User: How can a small helical binder grip a site where oily side chains lie among charged groups and loop backbone, all competing with water? The target is a SET domain-containing protein from Alphaproteobacteria, possibly just one domain of it, and the minibinder has 81 residues.

Target: MTAHEVGNQVENVMGWTIDVEFKPSGTHGIGAFARQNISAGSKVWVFDKGMKVGERRELLALSREELRFALHGGYLHHPSGKFVWYDDGMQYVNHAGGSGANIGIREWTPLEQDNCTALRDIAAGEELLEDYQFWSVLSLADDHWLRKIYMDHCPEHYDFLIEIETRRAAA

Starting binder: MTEEQKGDATYDFRLVDIAKQMVEYVLKNPGASEEVIKDLIRPIEFLIKQVEKLAKSDDKEVKKEAKKKLKEIKKELKKLK

Modelled complex:
Amino acid sequence: MTAHEVGNQVENVMGWTIDVEFKPSGTHGIGAFARQNISAGSKVWVFDKGMKVGERRELLALSREELRFALHGGYLHHPSGKFVWYDDGMQYVNHAGGSGANIGIREWTPLEQDNCTALRDIAAGEELLEDYQFWSVLSLADDHWLRKIYMDHCPEHYDFLIEIETRRAAA
Amino acid sequence: MTEEQKGDATYDFRLVDIAKQMVEYVLKNPGASEEVIKDLIRPIEFLIKQVEKLAKSDDKEVKKEAKKKLKEIKKELKKLK
Repeated sequence: MTAHEVGNQVENVMGWTIDVEFKPSGTHGIGAFARQNISAGSKVWVFDKGMKVGERRELLALSREELRFALHGGYLHHPSGKFVWYDDGMQYVNHAGGSGANIGIREWTPLEQDNCTALRDIAAGEELLEDYQFWSVLSLADDHWLRKIYMDHCPEHYDFLIEIETRRAAA
Repeated sequence: MTEEQKGDATYDFRLVDIAKQMVEYVLKNPGASEEVIKDLIRPIEFLIKQVEKLAKSDDKEVKKEAKKKLKEIKKELKKLK
């Protein structure tokens, strides 16, 4: 078996600090799954200088396809005001609200120290789930420039984020 | 209160601690732009609303912790304004 035949593993693992696998989720699209047991408090993903970073001007300069890719999987690092996106598989981590999340919470400061940790022990084979709510574009002011970018260029994902927020707020 | 609801409360309380770290960093960074500081206000106001709901909880321990966290996060919001 060659490295190419095991190419379903994430090559160049960029921000991952654990062994992960990407495959169909039982609940939504492609998911990220732990390939090892992970102790609560362990880092699972860290900011890496190879990741893409941009402010408003850089985002608007992207091709439509790359902008949509960034908006689907990336996030605004609030303390730095910079939008961060990546192609290491973190963009496949699905959402679960509050206690359903087993990894989080980002936005450690400065950006170079940003990371995501295990919120509890995670068994090998378990899907990794993050609560998007606080970190989503919907946490920003209604007239924020990033909301307009989402509405203009990736409205289907913007609508998805609204649906997530509505479900938790109703509960 | 369900176990899911208690877990959600714990998660929101952890968010308060992270928000405090963010505010401390931004205000101590002499290069922080007015836009970056302004962008923290709405998320913190949102978190305050979430914690206010928890401060009205029937669960005695959740209510106590929420009141403590609410005081802390409101103090942080004042620093931004």

Expert: It has to cover nonpolar surface while giving buried polar groups new partners. Every structure and outcome here comes from computation, with nothing measured in an experiment.

User: Can you tell me whether the binder mutations D12→L and L47→A together damage the interface?

Expert: Yes, predicted binding suffers badly. In the starting binder, D12 on helix 1 forms a salt bridge with target R168, and L47 on helix 2 rests against target F134. The candidate has no reliable bound arrangement. Losing either the charge or the nonpolar bulk could be responsible.

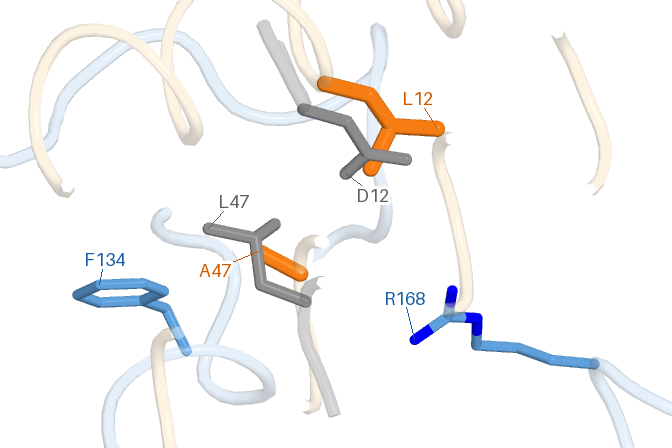
D12→L and L47→A near target F134 and R168, with old side chains gray, new ones orange and target residues blue. Each close-up shows one of several predicted models, with close polar atoms joined by dashes; the text counts only contacts that most of the models share.

User: Would D39→L leave the binder binding any differently?

Expert: Yes, far more weakly, by prediction. D39 on helix 2 hydrogen-bonds to target H144. Leucine's side chain cannot, which may explain why the candidate finds no dependable placement.

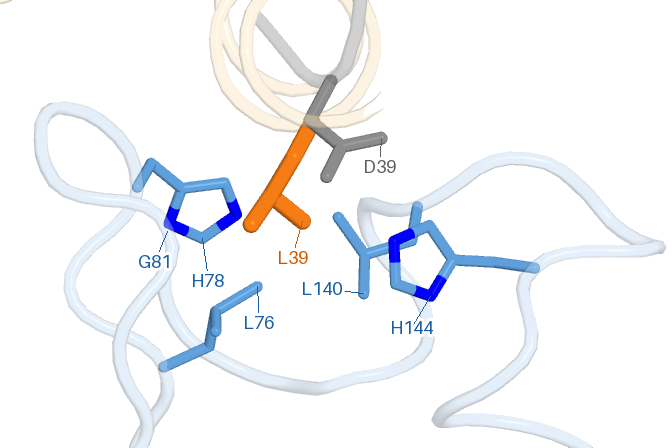
D39→L, laid onto the earlier design's pose, near target H78, L140 and H144.

User: Tell me whether the L40→K candidate gains or loses affinity.

Expert: It loses a great deal of predicted affinity. L40 on helix 2 lies against target H78, and with lysine the complex becomes uncertain. A charged group may be costly where leucine covers the ring.

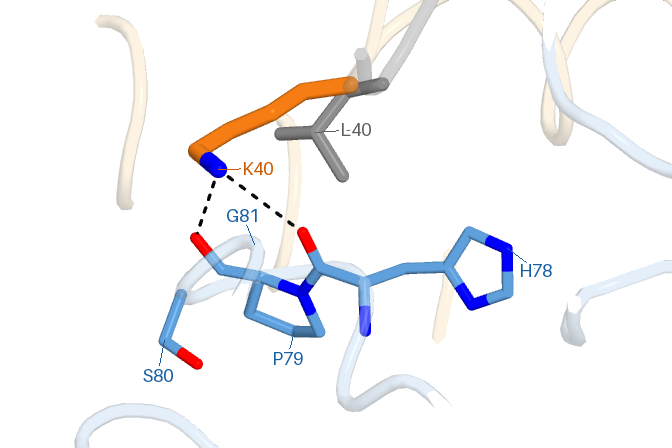
L40→K beside target H78, P79, S80 and G81.

User: True or false: E4→G would outperform the best design so far.

Expert: False, it is expected to underperform. Position 4 on helix 1 hydrogen-bonds through its backbone to target S99 either way, and binder I18 gains contact with target R106. The contacts don't explain the loss, though glycine may loosen the helix.

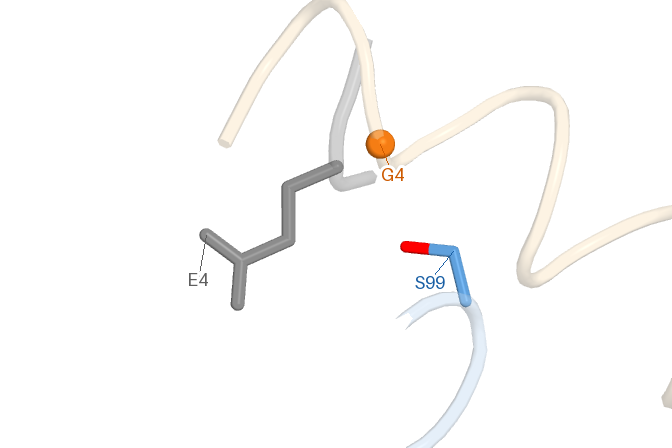
E4→G beside target S99.

User: Assess whether D12→A is likely to gain or lose affinity.

Expert: It is predicted to lose affinity. Alanine gives up the salt bridge to target R168 and makes no lasting contact of its own. Binder F46 picks up target S139, but that apparently doesn't replace the charge pair.

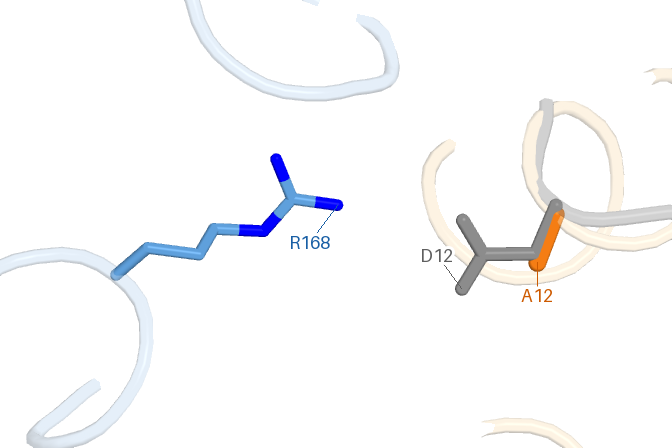
D12→A near target R168.

User: Rate D8→I for its effect on binding.

Expert: Harmful, the prediction says. D8 on helix 1 hydrogen-bonds to both the backbone and side chain of target S99. Isoleucine's side chain can do neither, and the candidate has no clear placement, suggesting that this loop needs a polar partner.

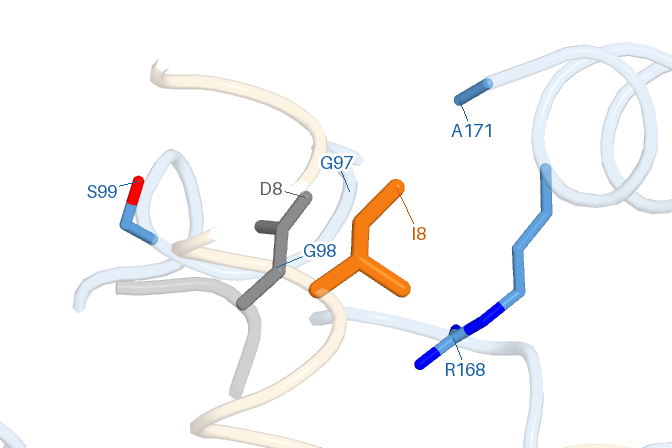
D8→I near target G97, G98, S99 and R168.

User: Do R14→K and M22→F together damage the interface?

Expert: Yes, modelled binding suffers. On helix 1, R14 only grazes target I105 and L119, while K14 settles against I105. M22 touches target P79 and W135, while F22 keeps W135 and trades P79 for W108. The rigid ring may fit less well than flexible methionine, but the two mutations' effects can't be separated.

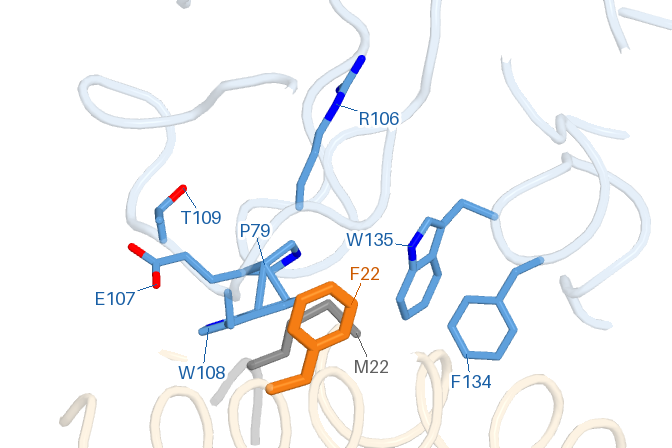
M22→F among target P79, W108, F134 and W135.

User: Would R14→M with L47→M bind any differently from the best design so far?

Expert: No, predicted binding is essentially the same. M14 lies against target R106 and L119, and M47 keeps leucine's contact with target F134, so another sizeable nonpolar residue seems acceptable there. Binder Y25 shifts from target T109 to W108. The starting binder remains the best design so far.

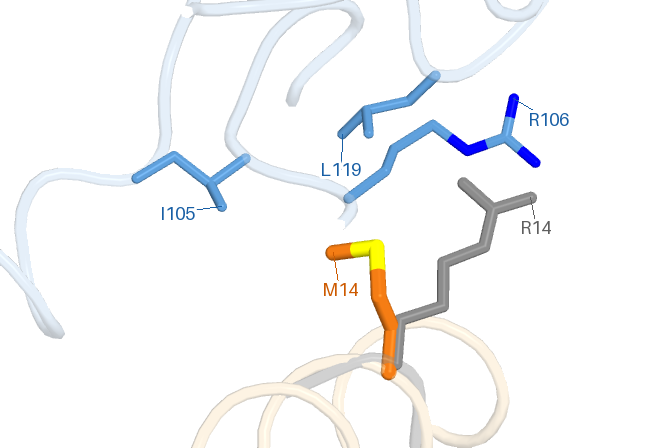
R14→M beside target I105, R106 and L119.

User: Does the D39→E candidate gain or lose affinity?

Expert: It loses predicted affinity. Aspartate bonds to target H144, whereas glutamate yields no trustworthy complex. Since the charge is the same and the side chain one carbon longer, reach and geometry probably matter here.

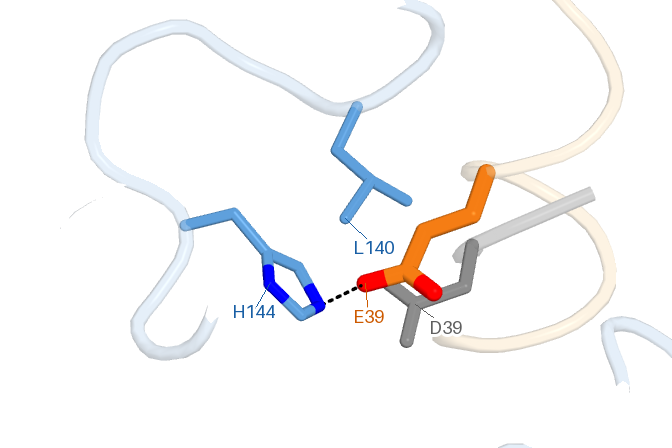
D39→E near target L140 and H144.

User: True or false: F46→K would outperform the best design so far.

Expert: True, and by a wide predicted margin. F46 on helix 2 rests against target Q133. Lysine instead hydrogen-bonds to the backbone of target L138 and forms a salt bridge with target E165, so this patch appears to suit an amine better than an aromatic ring. Binder R14 and Q21 also gain hydrogen bonds to the target backbone at I105 and R106, respectively. F46→K is carried forward.

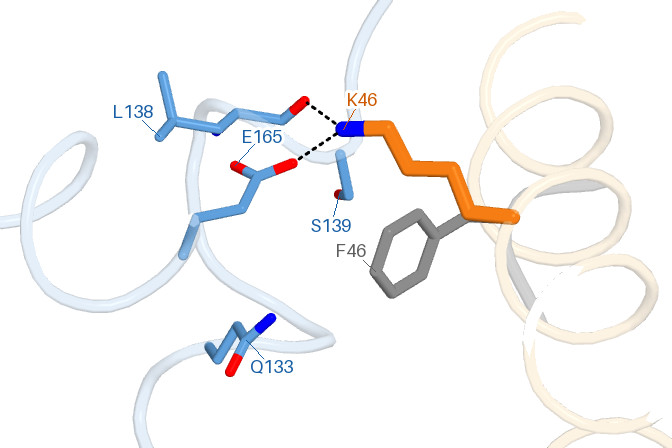
F46→K among target Q133, L138, S139 and E165.

User: Assess whether adding R14→H is likely to gain or lose affinity.

Expert: Likely neither, as computed affinity holds. Histidine keeps arginine's hydrogen bond to the backbone of target I105 and touches R106 in place of L119. Binder Q21 loses its bond to target R106 but meets E107 and W108. These exchanges seem to cancel, and the mutation is not kept.

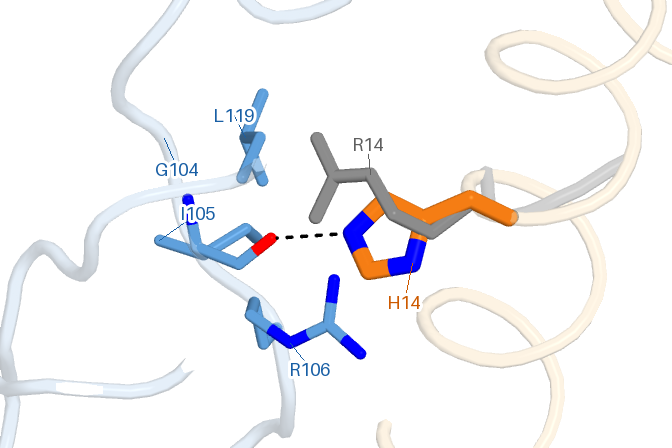
R14→H beside target I105, R106 and L119.

User: Rate E4→K together with P43→K.

Expert: Beneficial to predicted binding. K4 keeps the backbone hydrogen bond to target S99. P43 on helix 2 touches target F134 and S139. K43 retains both, reaches target H78, and hydrogen-bonds to S139 and the backbone of F134. Elsewhere, binder R14 loses its bond to target I105. The new bonds, and relief from a proline within a helix, may explain the gain, but neither mutation appears alone. Both join the best design so far.

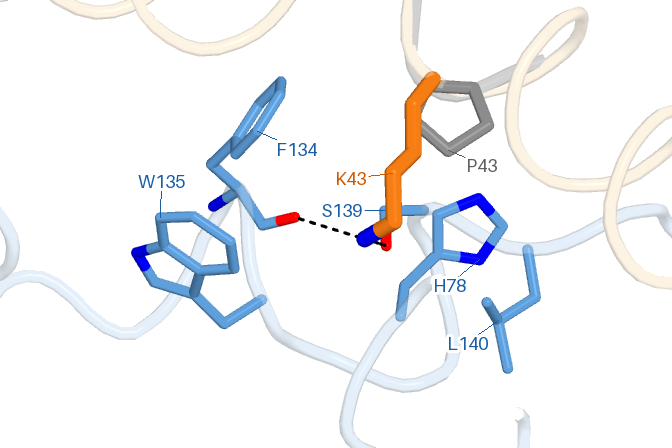
P43→K among target H78, F134 and S139.

User: Can you tell me whether D12→W with R14→K damages the interface?

Expert: Yes, binding is expected to suffer severely. D12 pairs with target R168, while R14 now only brushes the target. The candidate has no settled placement. Replacing the acid with a bulky ring is a plausible cause, given D12→A, though K14 may contribute.

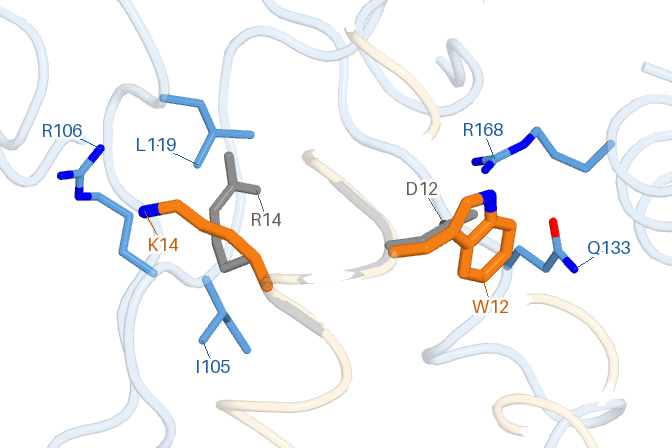
D12→W and R14→K, laid onto the earlier design's pose, near target I105, L119 and R168.

User: Would Q21→Y change how strongly the binder binds?

Expert: Yes, it is predicted to bind far more weakly. Q21 on helix 1 now hydrogen-bonds to the backbone of target W108. With tyrosine no convincing complex emerges, perhaps because the ring cannot fit where the slim amide meets the loop.

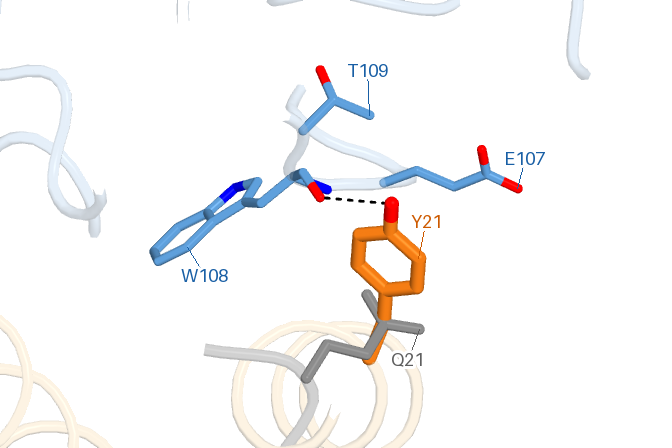
Q21→Y beside target E107, W108 and T109.

User: Tell me whether D39→L gains or loses affinity when made on the best design so far.

Expert: It loses computed affinity. Here D39 touches target L140 and hydrogen-bonds to H144 and the backbone of A141. Leucine lies against target H78, W108, S139 and L140 but makes neither bond, and binder K38 loses its salt bridge with target D143. Extra packing apparently doesn't repay the lost polar interactions.

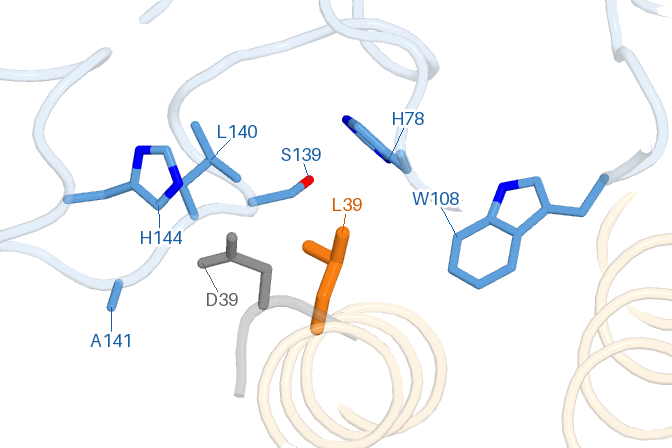
D39→L among target H78, W108, S139, L140, A141 and H144.

User: True or false: K4→Q with I18→W would outperform the best design so far.

Expert: False, it is predicted to underperform. Q4 loses the backbone hydrogen bond and only skims target S99. On helix 1, W18 keeps isoleucine's contacts with target I105 and R106 and adds a bond to the R106 backbone, but binder Q21 loses its bond to target W108. Either mutation could account for the decline.

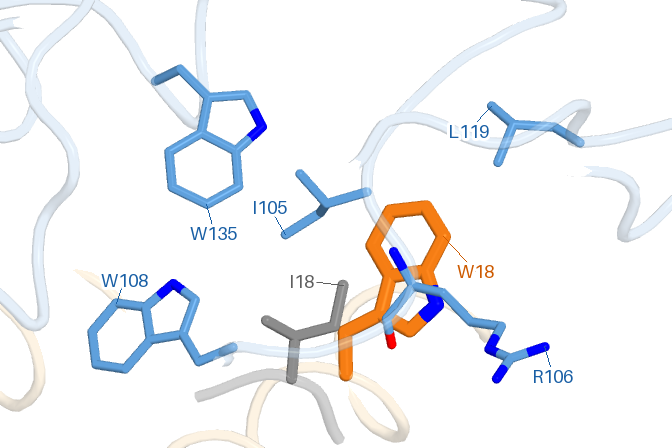
I18→W among target I105, R106, W108 and W135.

User: Assess whether Y11→F is likely to gain or lose affinity.

Expert: It is expected to lose affinity heavily. Y11 on helix 1 nestles against target G98, L119 and D131, while the phenylalanine candidate cannot be placed reliably. Only the hydroxyl is removed, which suggests a polar role for it, although the contacts show no specific hydrogen bond.

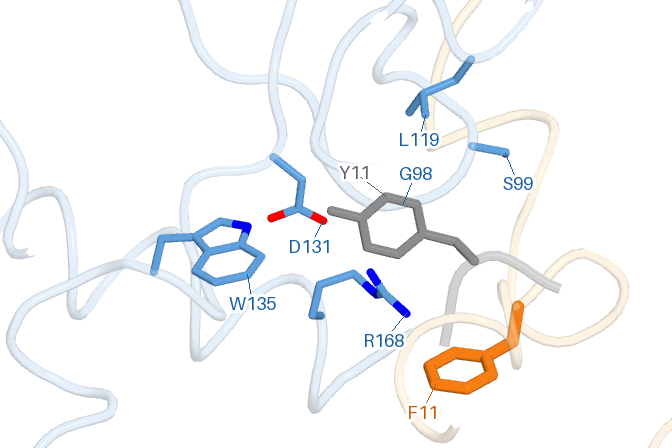
Y11→F, laid onto the earlier design's pose, near target G98, L119 and D131.

User: Rate R42→H for its effect on binding.

Expert: Beneficial, according to the prediction. R42 on helix 2 rests against target L140 and A141 and forms a salt bridge with D142. Histidine keeps the packing and exchanges the bridge for hydrogen bonds to the backbone of target S139 and L140. A compact polar ring may match this stretch better than a long charged chain. The mutation is kept.

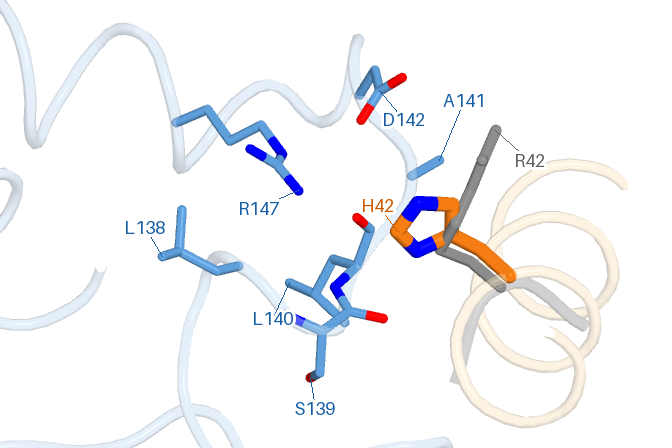
R42→H beside target S139, L140, A141 and D142.

User: Which design is best overall?

Expert: The one carrying E4→K, R42→H, P43→K and F46→K. It is predicted to bind far better than the start, with a confidently modelled interface.

Final binder: MTEKQKGDATYDFRLVDIAKQMVEYVLKNPGASEEVIKDLIHKIEKLIKQVEKLAKSDDKEVKKEAKKKLKEIKKELKKLK

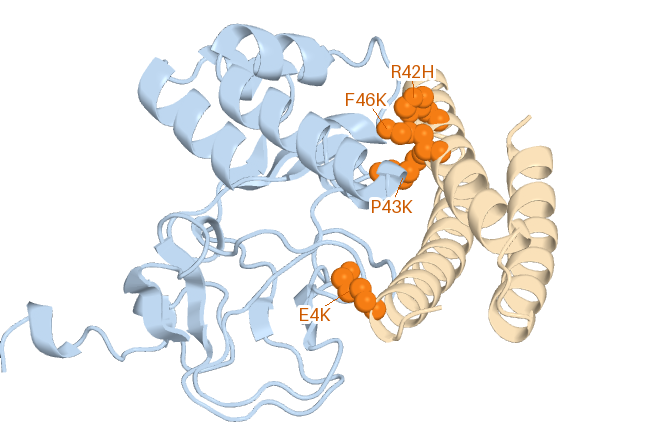
The whole final complex, with the target pale blue, the binder pale orange and side chains that differ from the start as orange spheres.

User: What does this target want from a binder?

Expert: On binder helix 1, the predictions favor aspartate at 8 for target S99, tyrosine at 11 near D131, aspartate at 12 for R168, and glutamine at 21 for the W108 backbone. Binder L15, I18 and M22 supply nonpolar cover across target I105, W108, F134 and W135. Binder position 14 seems more tolerant.

On binder helix 2, they favor a short acid at 39, leucine at 40 against target H78, and leucine or perhaps methionine at 47 against target F134. Among these belong hydrogen-bond donors: binder H42, K43 and K46 reach the target backbone at F134 and L138 through L140, and K46 also pairs with target E165. The support for binder K43 is shared with K4.

The predictions argue against replacing the binder's acids at 8, 12 and 39 with nonpolar residues, lengthening D39, removing the Y11 hydroxyl, or placing glycine at 4, tyrosine at 21 or lysine at 40. At this site they favor well-placed polar partners over added nonpolar bulk.